# Minibinder mutations against a Streptomycetaceae STAS domain-containing protein

Target sequence: MASFDRIAPPVAPAPDLKACTASAGEAVTCSFAGNLHLDSEDQVGLTLREAIGRRPAVLAVDLSAVQVFTSSGLNALLVARRAAHAEGVPMVLVAPSRSVWRVLQITEAHLVLPVFPTVEQALAHQGASNRGASPSPSDAYGV

Starting binder: DFKKMSKEEAESLVEKIKKSFKSKSELEKFRRELLRAQVEGDESAEAFKSFFGPGFSAEQIFKLLFEIIIMLFDD

Here is the predicted structure of the unmutated complex.
Amino acid sequence: MASFDRIAPPVAPAPDLKACTASAGEAVTCSFAGNLHLDSEDQVGLTLREAIGRRPAVLAVDLSAVQVFTSSGLNALLVARRAAHAEGVPMVLVAPSRSVWRVLQITEAHLVLPVFPTVEQALAHQGASNRGASPSPSDAYGV
Amino acid sequence: DFKKMSKEEAESLVEKIKKSFKSKSELEKFRRELLRAQVEGDESAEAFKSFFGPGFSAEQIFKLLFEIIIMLFDD
Repeated sequence: MASFDRIAPPVAPAPDLKACTASAGEAVTCSFAGNLHLDSEDQVGLTLREAIGRRPAVLAVDLSAVQVFTSSGLNALLVARRAAHAEGVPMVLVAPSRSVWRVLQITEAHLVLPVFPTVEQALAHQGASNRGASPSPSDAYGV
Repeated sequence: DFKKMSKEEAESLVEKIKKSFKSKSELEKFRRELLRAQVEGDESAEAFKSFFGPGFSAEQIFKLLFEIIIMLFDD
């Protein structure tokens, strides 16, 4: 029961989506099961915004149990990416299901949302070597 | 994902987008610009305005256009 002591605000849960948030060390993992589409978009966004607010060293989004993934699901992830970027929180995707991966490739969103096959690999890339050393957000505004 | 839009309106929009691009390369450039605009939060991106009237928010436009992109490339 490590990470849900702060239940999301009273946004009604989408009936075809299950969302779980877990903390392990300095990482937070949000796992979604079912459908990420128009009717679940708000729940996905709220779940991710809450996780970003904890300022983890890495936010991993596990999409392995996602069956339906539409442009509304993609929009929720890209909006969350912008929020995570503004807070200095690395956000990565983990183990996207076949349907999620296909949408990411078609839209090329995998170029801006790093994808890893496992949470462990995502943490090794994001949390181990360059967490505080990445210059990109600070340097980009200097141009 | 066309909850705000009727099936007939969605089908007309898909045809409008298909006819606006003369090559796969043009459609791929549009796709890239759409992603950039969403990532940067660029609500004024000119690539979107020709497809919609003033009653659509930037977020609604992004979702509709991405859904159409998914349908067009999903073979």

All structures and effects on binding described here were computed, not measured.

## 1. Phenylalanine 51 to leucine

Changing the binder's phenylalanine 51 to leucine was predicted to be harmless. Neither side chain made steady contact with the target from this position in helix 3. Elsewhere, binder Asp1 lost its hydrogen bond to target Thr70, at no evident cost. The starting design remained the template, the best design so far, on which each mutant was built.

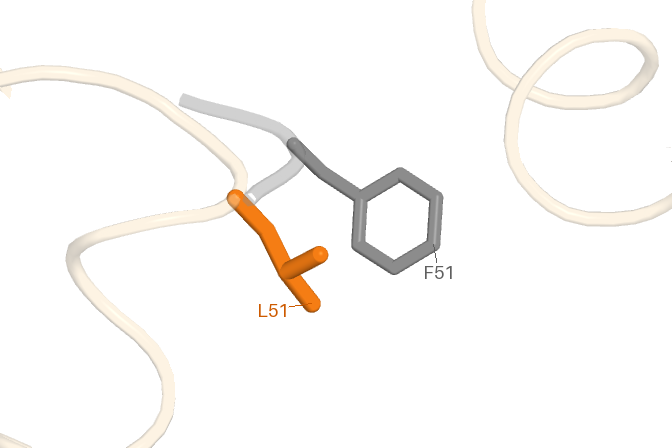
Phenylalanine 51 to leucine, with the old side chain gray and the new one orange; target residues, blue in the close-ups, are too distant to appear. Throughout, dashed lines are the polar contacts of just the one model drawn; the discussion ignores those that don't recur across predictions.

## 2. Glutamate 28 to arginine

Mutating glutamate 28 to arginine left predicted binding about the same. This helix 2 position had no lasting target contact with either charge, which may explain the indifference. Binder Asp1 again let go of target Thr70, and the template was unchanged.

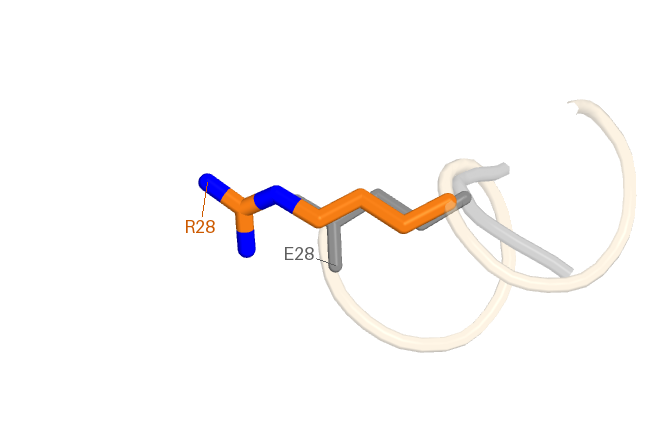
Glutamate 28 to arginine, with no target residue nearby.

## 3. Arginine 32 to asparagine

The arginine 32 to asparagine mutant was a far poorer predicted binder and was dropped. In helix 2, Arg32 had formed a salt bridge with target Glu108, which short, neutral asparagine cannot reproduce. That loss may have mattered, but the mutant could not be docked reliably enough to tell.

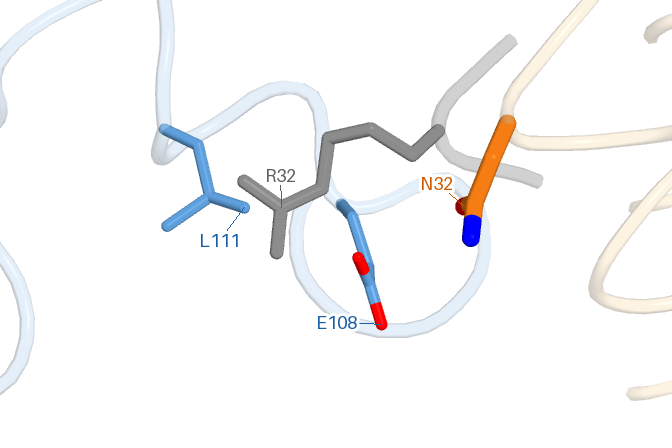
Arginine 32 to asparagine, beside target Glu108 and Leu111.

## 4. Lysine 4 to proline

Lysine 4 to proline was predicted to improve binding, and this mutant became the template. Neither residue engaged the target, and binder Asp1 lost its hydrogen bond to the backbone of target Ser72, so the contacts did not explain the gain. Proline restricts the backbone and may have steadied the N-terminal loop.

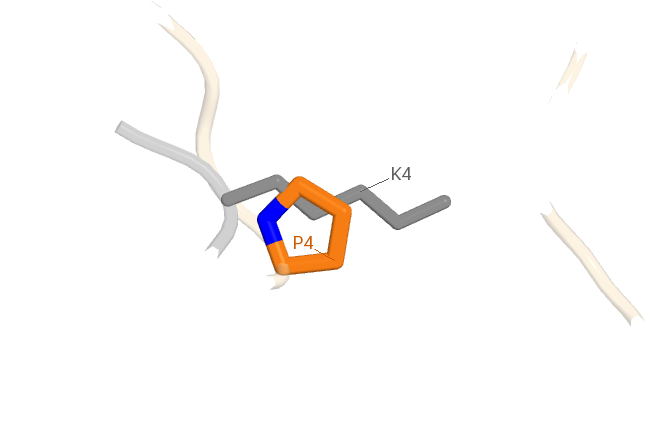
Lysine 4 to proline, with the old binder laid onto the new pose and no target residue nearby.

## 5. Glutamine 38 to methionine

Replacing glutamine 38 with methionine was predicted to be harmful. From helix 2, Gln38 had hydrogen-bonded to target Asn75 and rested against Leu78. Methionine touched both and kept a backbone hydrogen bond to target Arg82, but lost the bond to Asn75, suggesting that packing could not replace a polar partner. Gln38 stayed.

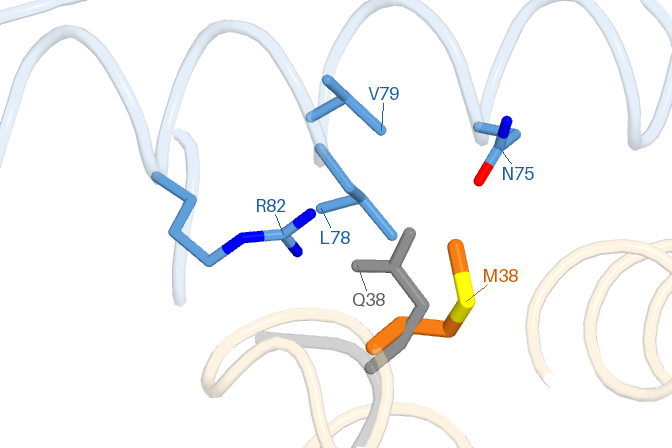
Glutamine 38 to methionine, with target Asn75, Leu78, Val79 and Arg82.

## 6. Isoleucine 70 to threonine

With the mutation of isoleucine 70 to threonine, predicted binding was much weaker. Ile70, in helix 4, had nestled against target Ser71, Val103 and Thr107. No dependable complex emerged for the mutant, which was discarded. Smaller, more polar threonine probably suited this partly hydrophobic patch poorly.

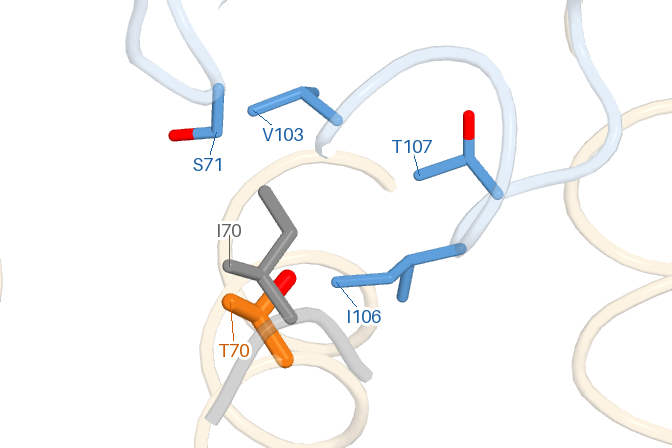
Isoleucine 70 to threonine, among target Ser71, Val103, Ile106 and Thr107.

## 7. Phenylalanine 73 to arginine

Phenylalanine 73 to arginine was predicted to be very damaging and was not kept. Both side chains, late in helix 4, lay against target Ile106, so no lost contact accounted for the result. A flexible, charged residue may cover that hydrophobic side chain less well than an aromatic ring.

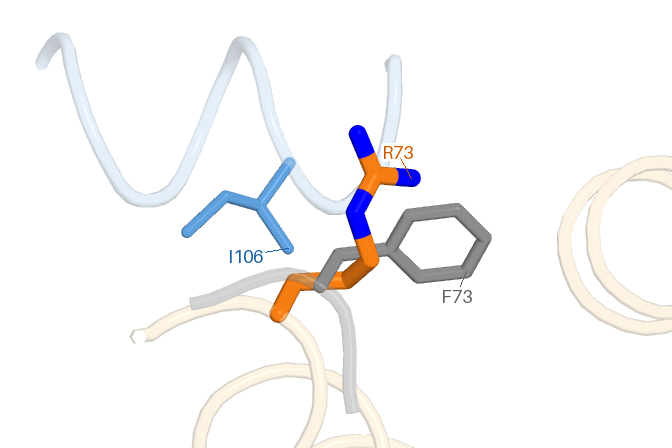
Phenylalanine 73 to arginine, next to target Ile106.

## 8. Arginine 31 to asparagine

Changing arginine 31 to asparagine was predicted to impair binding severely. Arg31 had reached from helix 2 to hydrogen-bond with the backbone of target Ile106, lie along Thr107 and Glu108, and form a salt bridge with Glu108. Asparagine presumably lacked the length and charge for this role, although the mutant's placement was too uncertain to show it. Arg31 was retained.

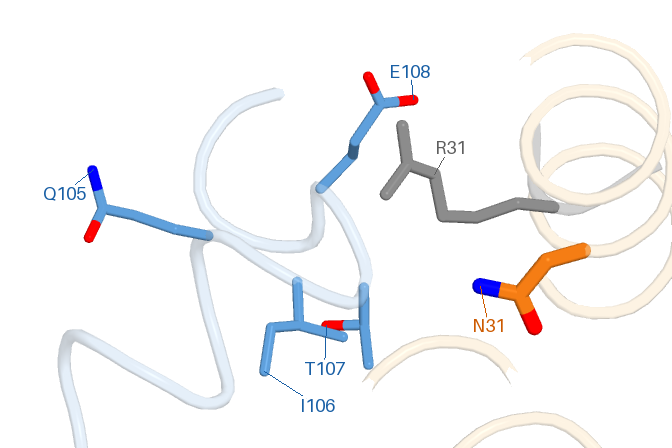
Arginine 31 to asparagine, laid onto the earlier design's pose, with target Gln105, Ile106, Thr107 and Glu108.

## 9. Glutamine 38 to arginine

The glutamine 38 to arginine mutant was a better predicted binder and became the template. Arginine preserved the hydrogen bond to target Asn75 and the contact with Leu78, consistent with its polar tip and long aliphatic stem. The backbone hydrogen bond to target Arg82 disappeared here, but binder Glu40 gained one, and binder Phe66 picked up target Leu78. These neighboring adjustments may have contributed.

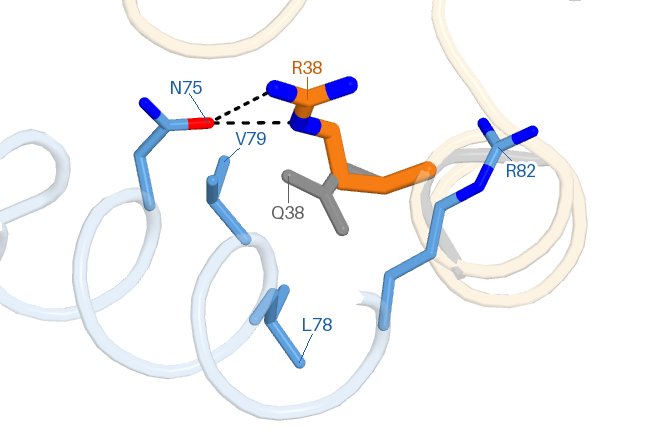
Glutamine 38 to arginine, with target Asn75, Leu78, Val79 and Arg82.

## 10. Glutamate 67 to aspartate

Shortening glutamate 67 to aspartate was predicted to be tolerated. Glu67, in helix 4, had touched target Ser71 and hydrogen-bonded to both its side chain and its backbone. Aspartate kept only the side-chain bond, which apparently sufficed, even as binder Lys63 and Ile70 lost packing with target Glu41 and Ser71, respectively. The template kept glutamate.

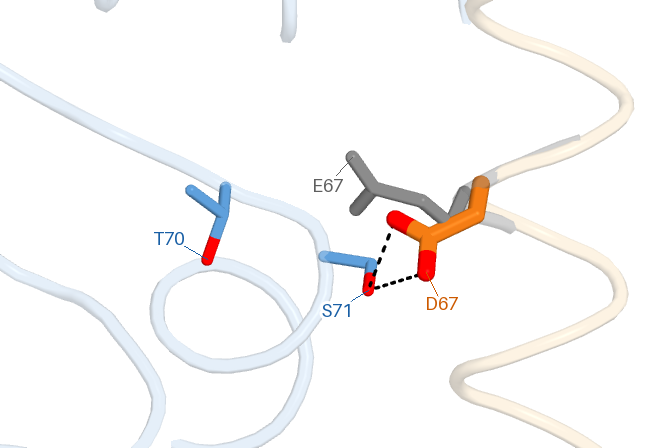
Glutamate 67 to aspartate, near target Thr70 and Ser71.

## 11. Methionine 5 to isoleucine

Methionine 5 to isoleucine made no real difference to predicted binding. One hydrophobic residue replaced another in the N-terminal loop, and neither held a contact with the target. The mutation was not carried forward.

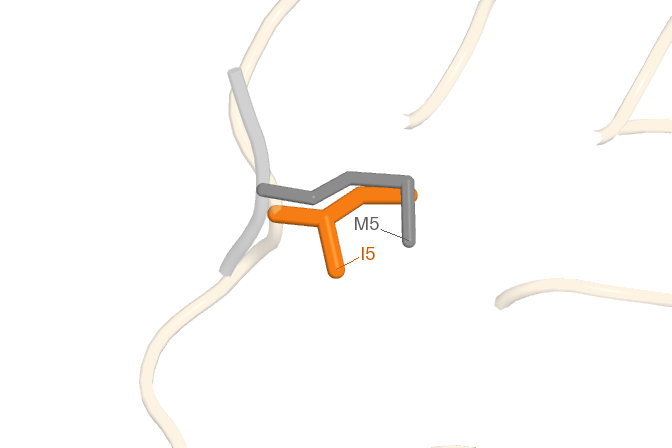
Methionine 5 to isoleucine, with no target residue in range.

## 12. Lysine 22 to proline

Mutating lysine 22 to proline was predicted to be advantageous, making this mutant the template. The loop position had no persistent target contact before or after, so the interface offered no explanation. A stiffer loop might help hold the binder's helices in place.

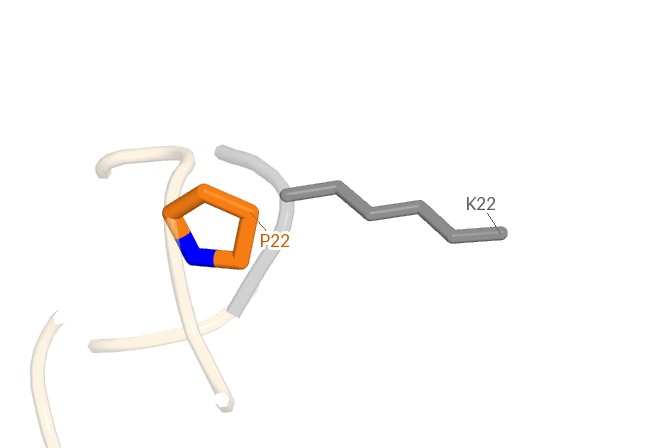
Lysine 22 to proline, with no target residue close by.

## 13. Glutamate 67 to aspartate

On the template carrying Pro22, glutamate 67 to aspartate was again predicted to be harmless. Aspartate held the hydrogen bond to the side chain of target Ser71 but gave up the backbone bond and packing. Binder Ile70 also lost Ser71, and Asp1 lost its hydrogen bonds to target Thr70 and Ser72. With no predicted gain, Glu67 stayed.

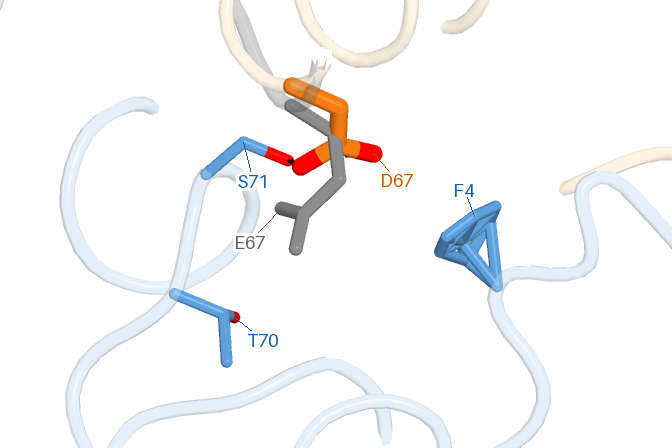
Glutamate 67 to aspartate, with target Phe4, Thr70 and Ser71.

## 14. Arginine 38 to methionine

Predicted binding was far weaker after changing arginine 38 to methionine, and the mutant was rejected. Methionine contacted target Asn75 and Leu78 and restored the backbone bond to Arg82, but again lacked the hydrogen bond to Asn75, a likely cause. Binder Glu59 gained contact with Asn75, while Leu35 slipped off Leu78 and Asp1 lost its bonds to target Thr70 and Ser72.

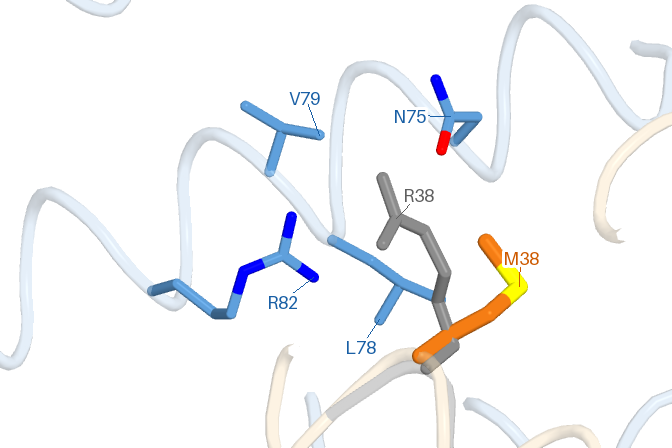
Arginine 38 to methionine, with target Asn75, Leu78, Val79 and Arg82.

## 15. Valine 39 to aspartate

Valine 39 to aspartate was predicted to be highly damaging. In helix 2, Val39 had leaned on target Val112 and made a backbone hydrogen bond to Arg82. The mutant gave no trustworthy arrangement, plausibly because a carboxylate is costly to bury against a hydrophobic surface. Valine was kept.

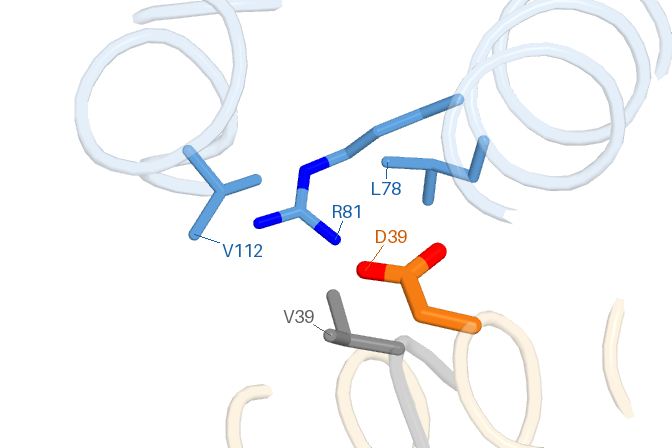
Valine 39 to aspartate, laid onto the earlier design's pose, with target Leu78, Arg81 and Val112.

## 16. Arginine 31 to glutamine

The arginine 31 to glutamine mutant was a much poorer predicted binder and was set aside. Glutamine still touched target Thr107 and hydrogen-bonded to its backbone rather than that of Ile106, but lost all contact with Glu108. Binder Asp74 gained packing with target Arg102, while Asp1 lost its bonds to Thr70 and Ser72. Together with the asparagine mutant, this suggested a need for arginine's charge and reach.

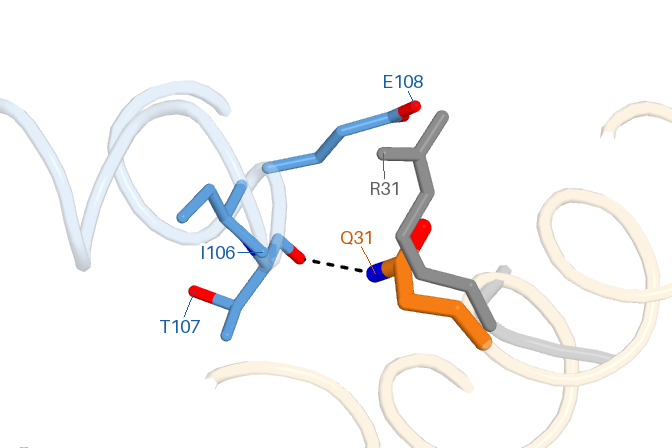
Arginine 31 to glutamine, beside target Ile106, Thr107 and Glu108.

## 17. Arginine 38 to glycine

Arginine 38 to glycine was predicted to impair binding greatly, so arginine stayed. The mutant's position on the target was unresolved. Glycine has no side chain to bond with target Asn75 or cover Leu78, and it may also have loosened helix 2.

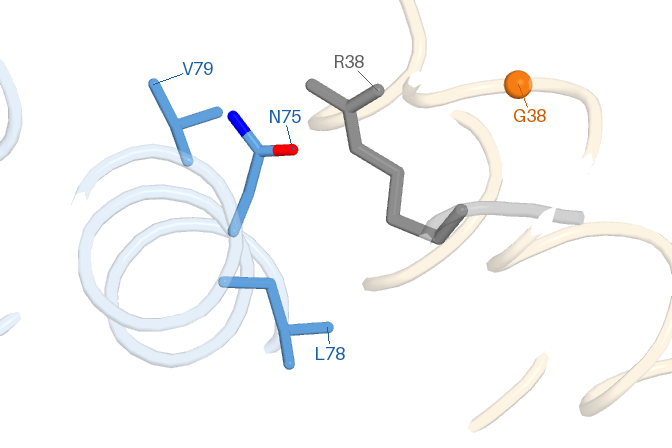
Arginine 38 to glycine, laid onto the earlier design's pose, with target Asn75, Leu78 and Val79.

## 18. Lysine 63 to alanine

Trimming lysine 63 to alanine was predicted to be harmful, and the template stood. From helix 4, Lys63 had formed a salt bridge with target Glu41 and run alongside Glu41, Ser72 and Asn75. Alanine kept only the backbone hydrogen bond to target Ser71, which probably explains the decline. Elsewhere, binder Arg38 gained packing with target Asn75, Val39 shifted from target Val112 to Arg81, and Asp1 lost its bonds to Thr70 and Ser72.

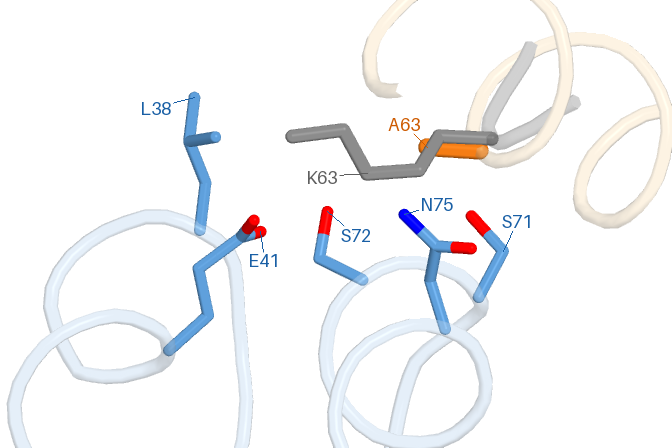
Lysine 63 to alanine, with target Leu38, Glu41, Ser71, Ser72 and Asn75.

## The best design and what the target favors

The best design combined lysine 4 to proline, lysine 22 to proline and glutamine 38 to arginine. It was a far better predicted binder than the starting design, with a confidently modelled interface.

Final binder: DFKPMSKEEAESLVEKIKKSFPSKSELEKFRRELLRARVEGDESAEAFKSFFGPGFSAEQIFKLLFEIIIMLFDD

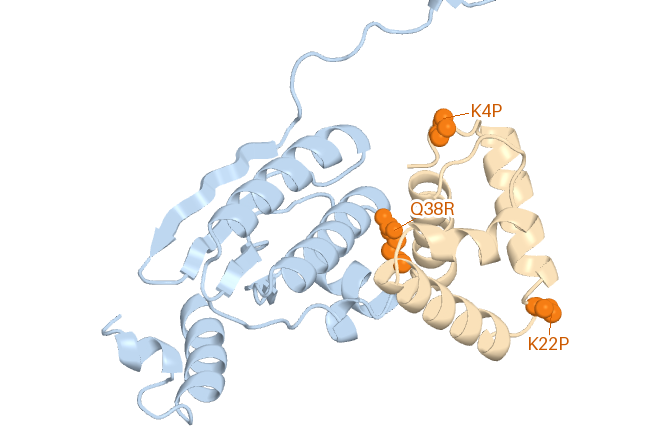
The final complex, with the target pale blue, the binder pale orange and the mutated side chains as orange spheres.

The predictions favored long, positive binder side chains facing the target's glutamates: Arg31 at Glu108 and Lys63 at Glu41. Arg32 also seemed important, although its salt bridge was absent from the final model. Position 38 did best with a long hydrogen-bonding residue that could reach target Asn75 while covering Leu78, with arginine ahead of glutamine.

Hydrophobic binder residues were preferred at Val39, Ile70 and Phe73, facing target Val112, Val103 and Ile106, respectively. Binder Leu35 and Phe66 added packing around target Leu78, and Asp74 paired with target Arg102, but these were never mutated. Position 67 accepted either acidic residue opposite target Ser71, and prolines at loop positions 4 and 22 were predicted to be helpful without direct contact.

The predictions argued against replacing the interface arginines or Lys63 with shorter, neutral residues, using methionine or glycine at position 38, and putting polar or charged side chains at 39, 70 or 73.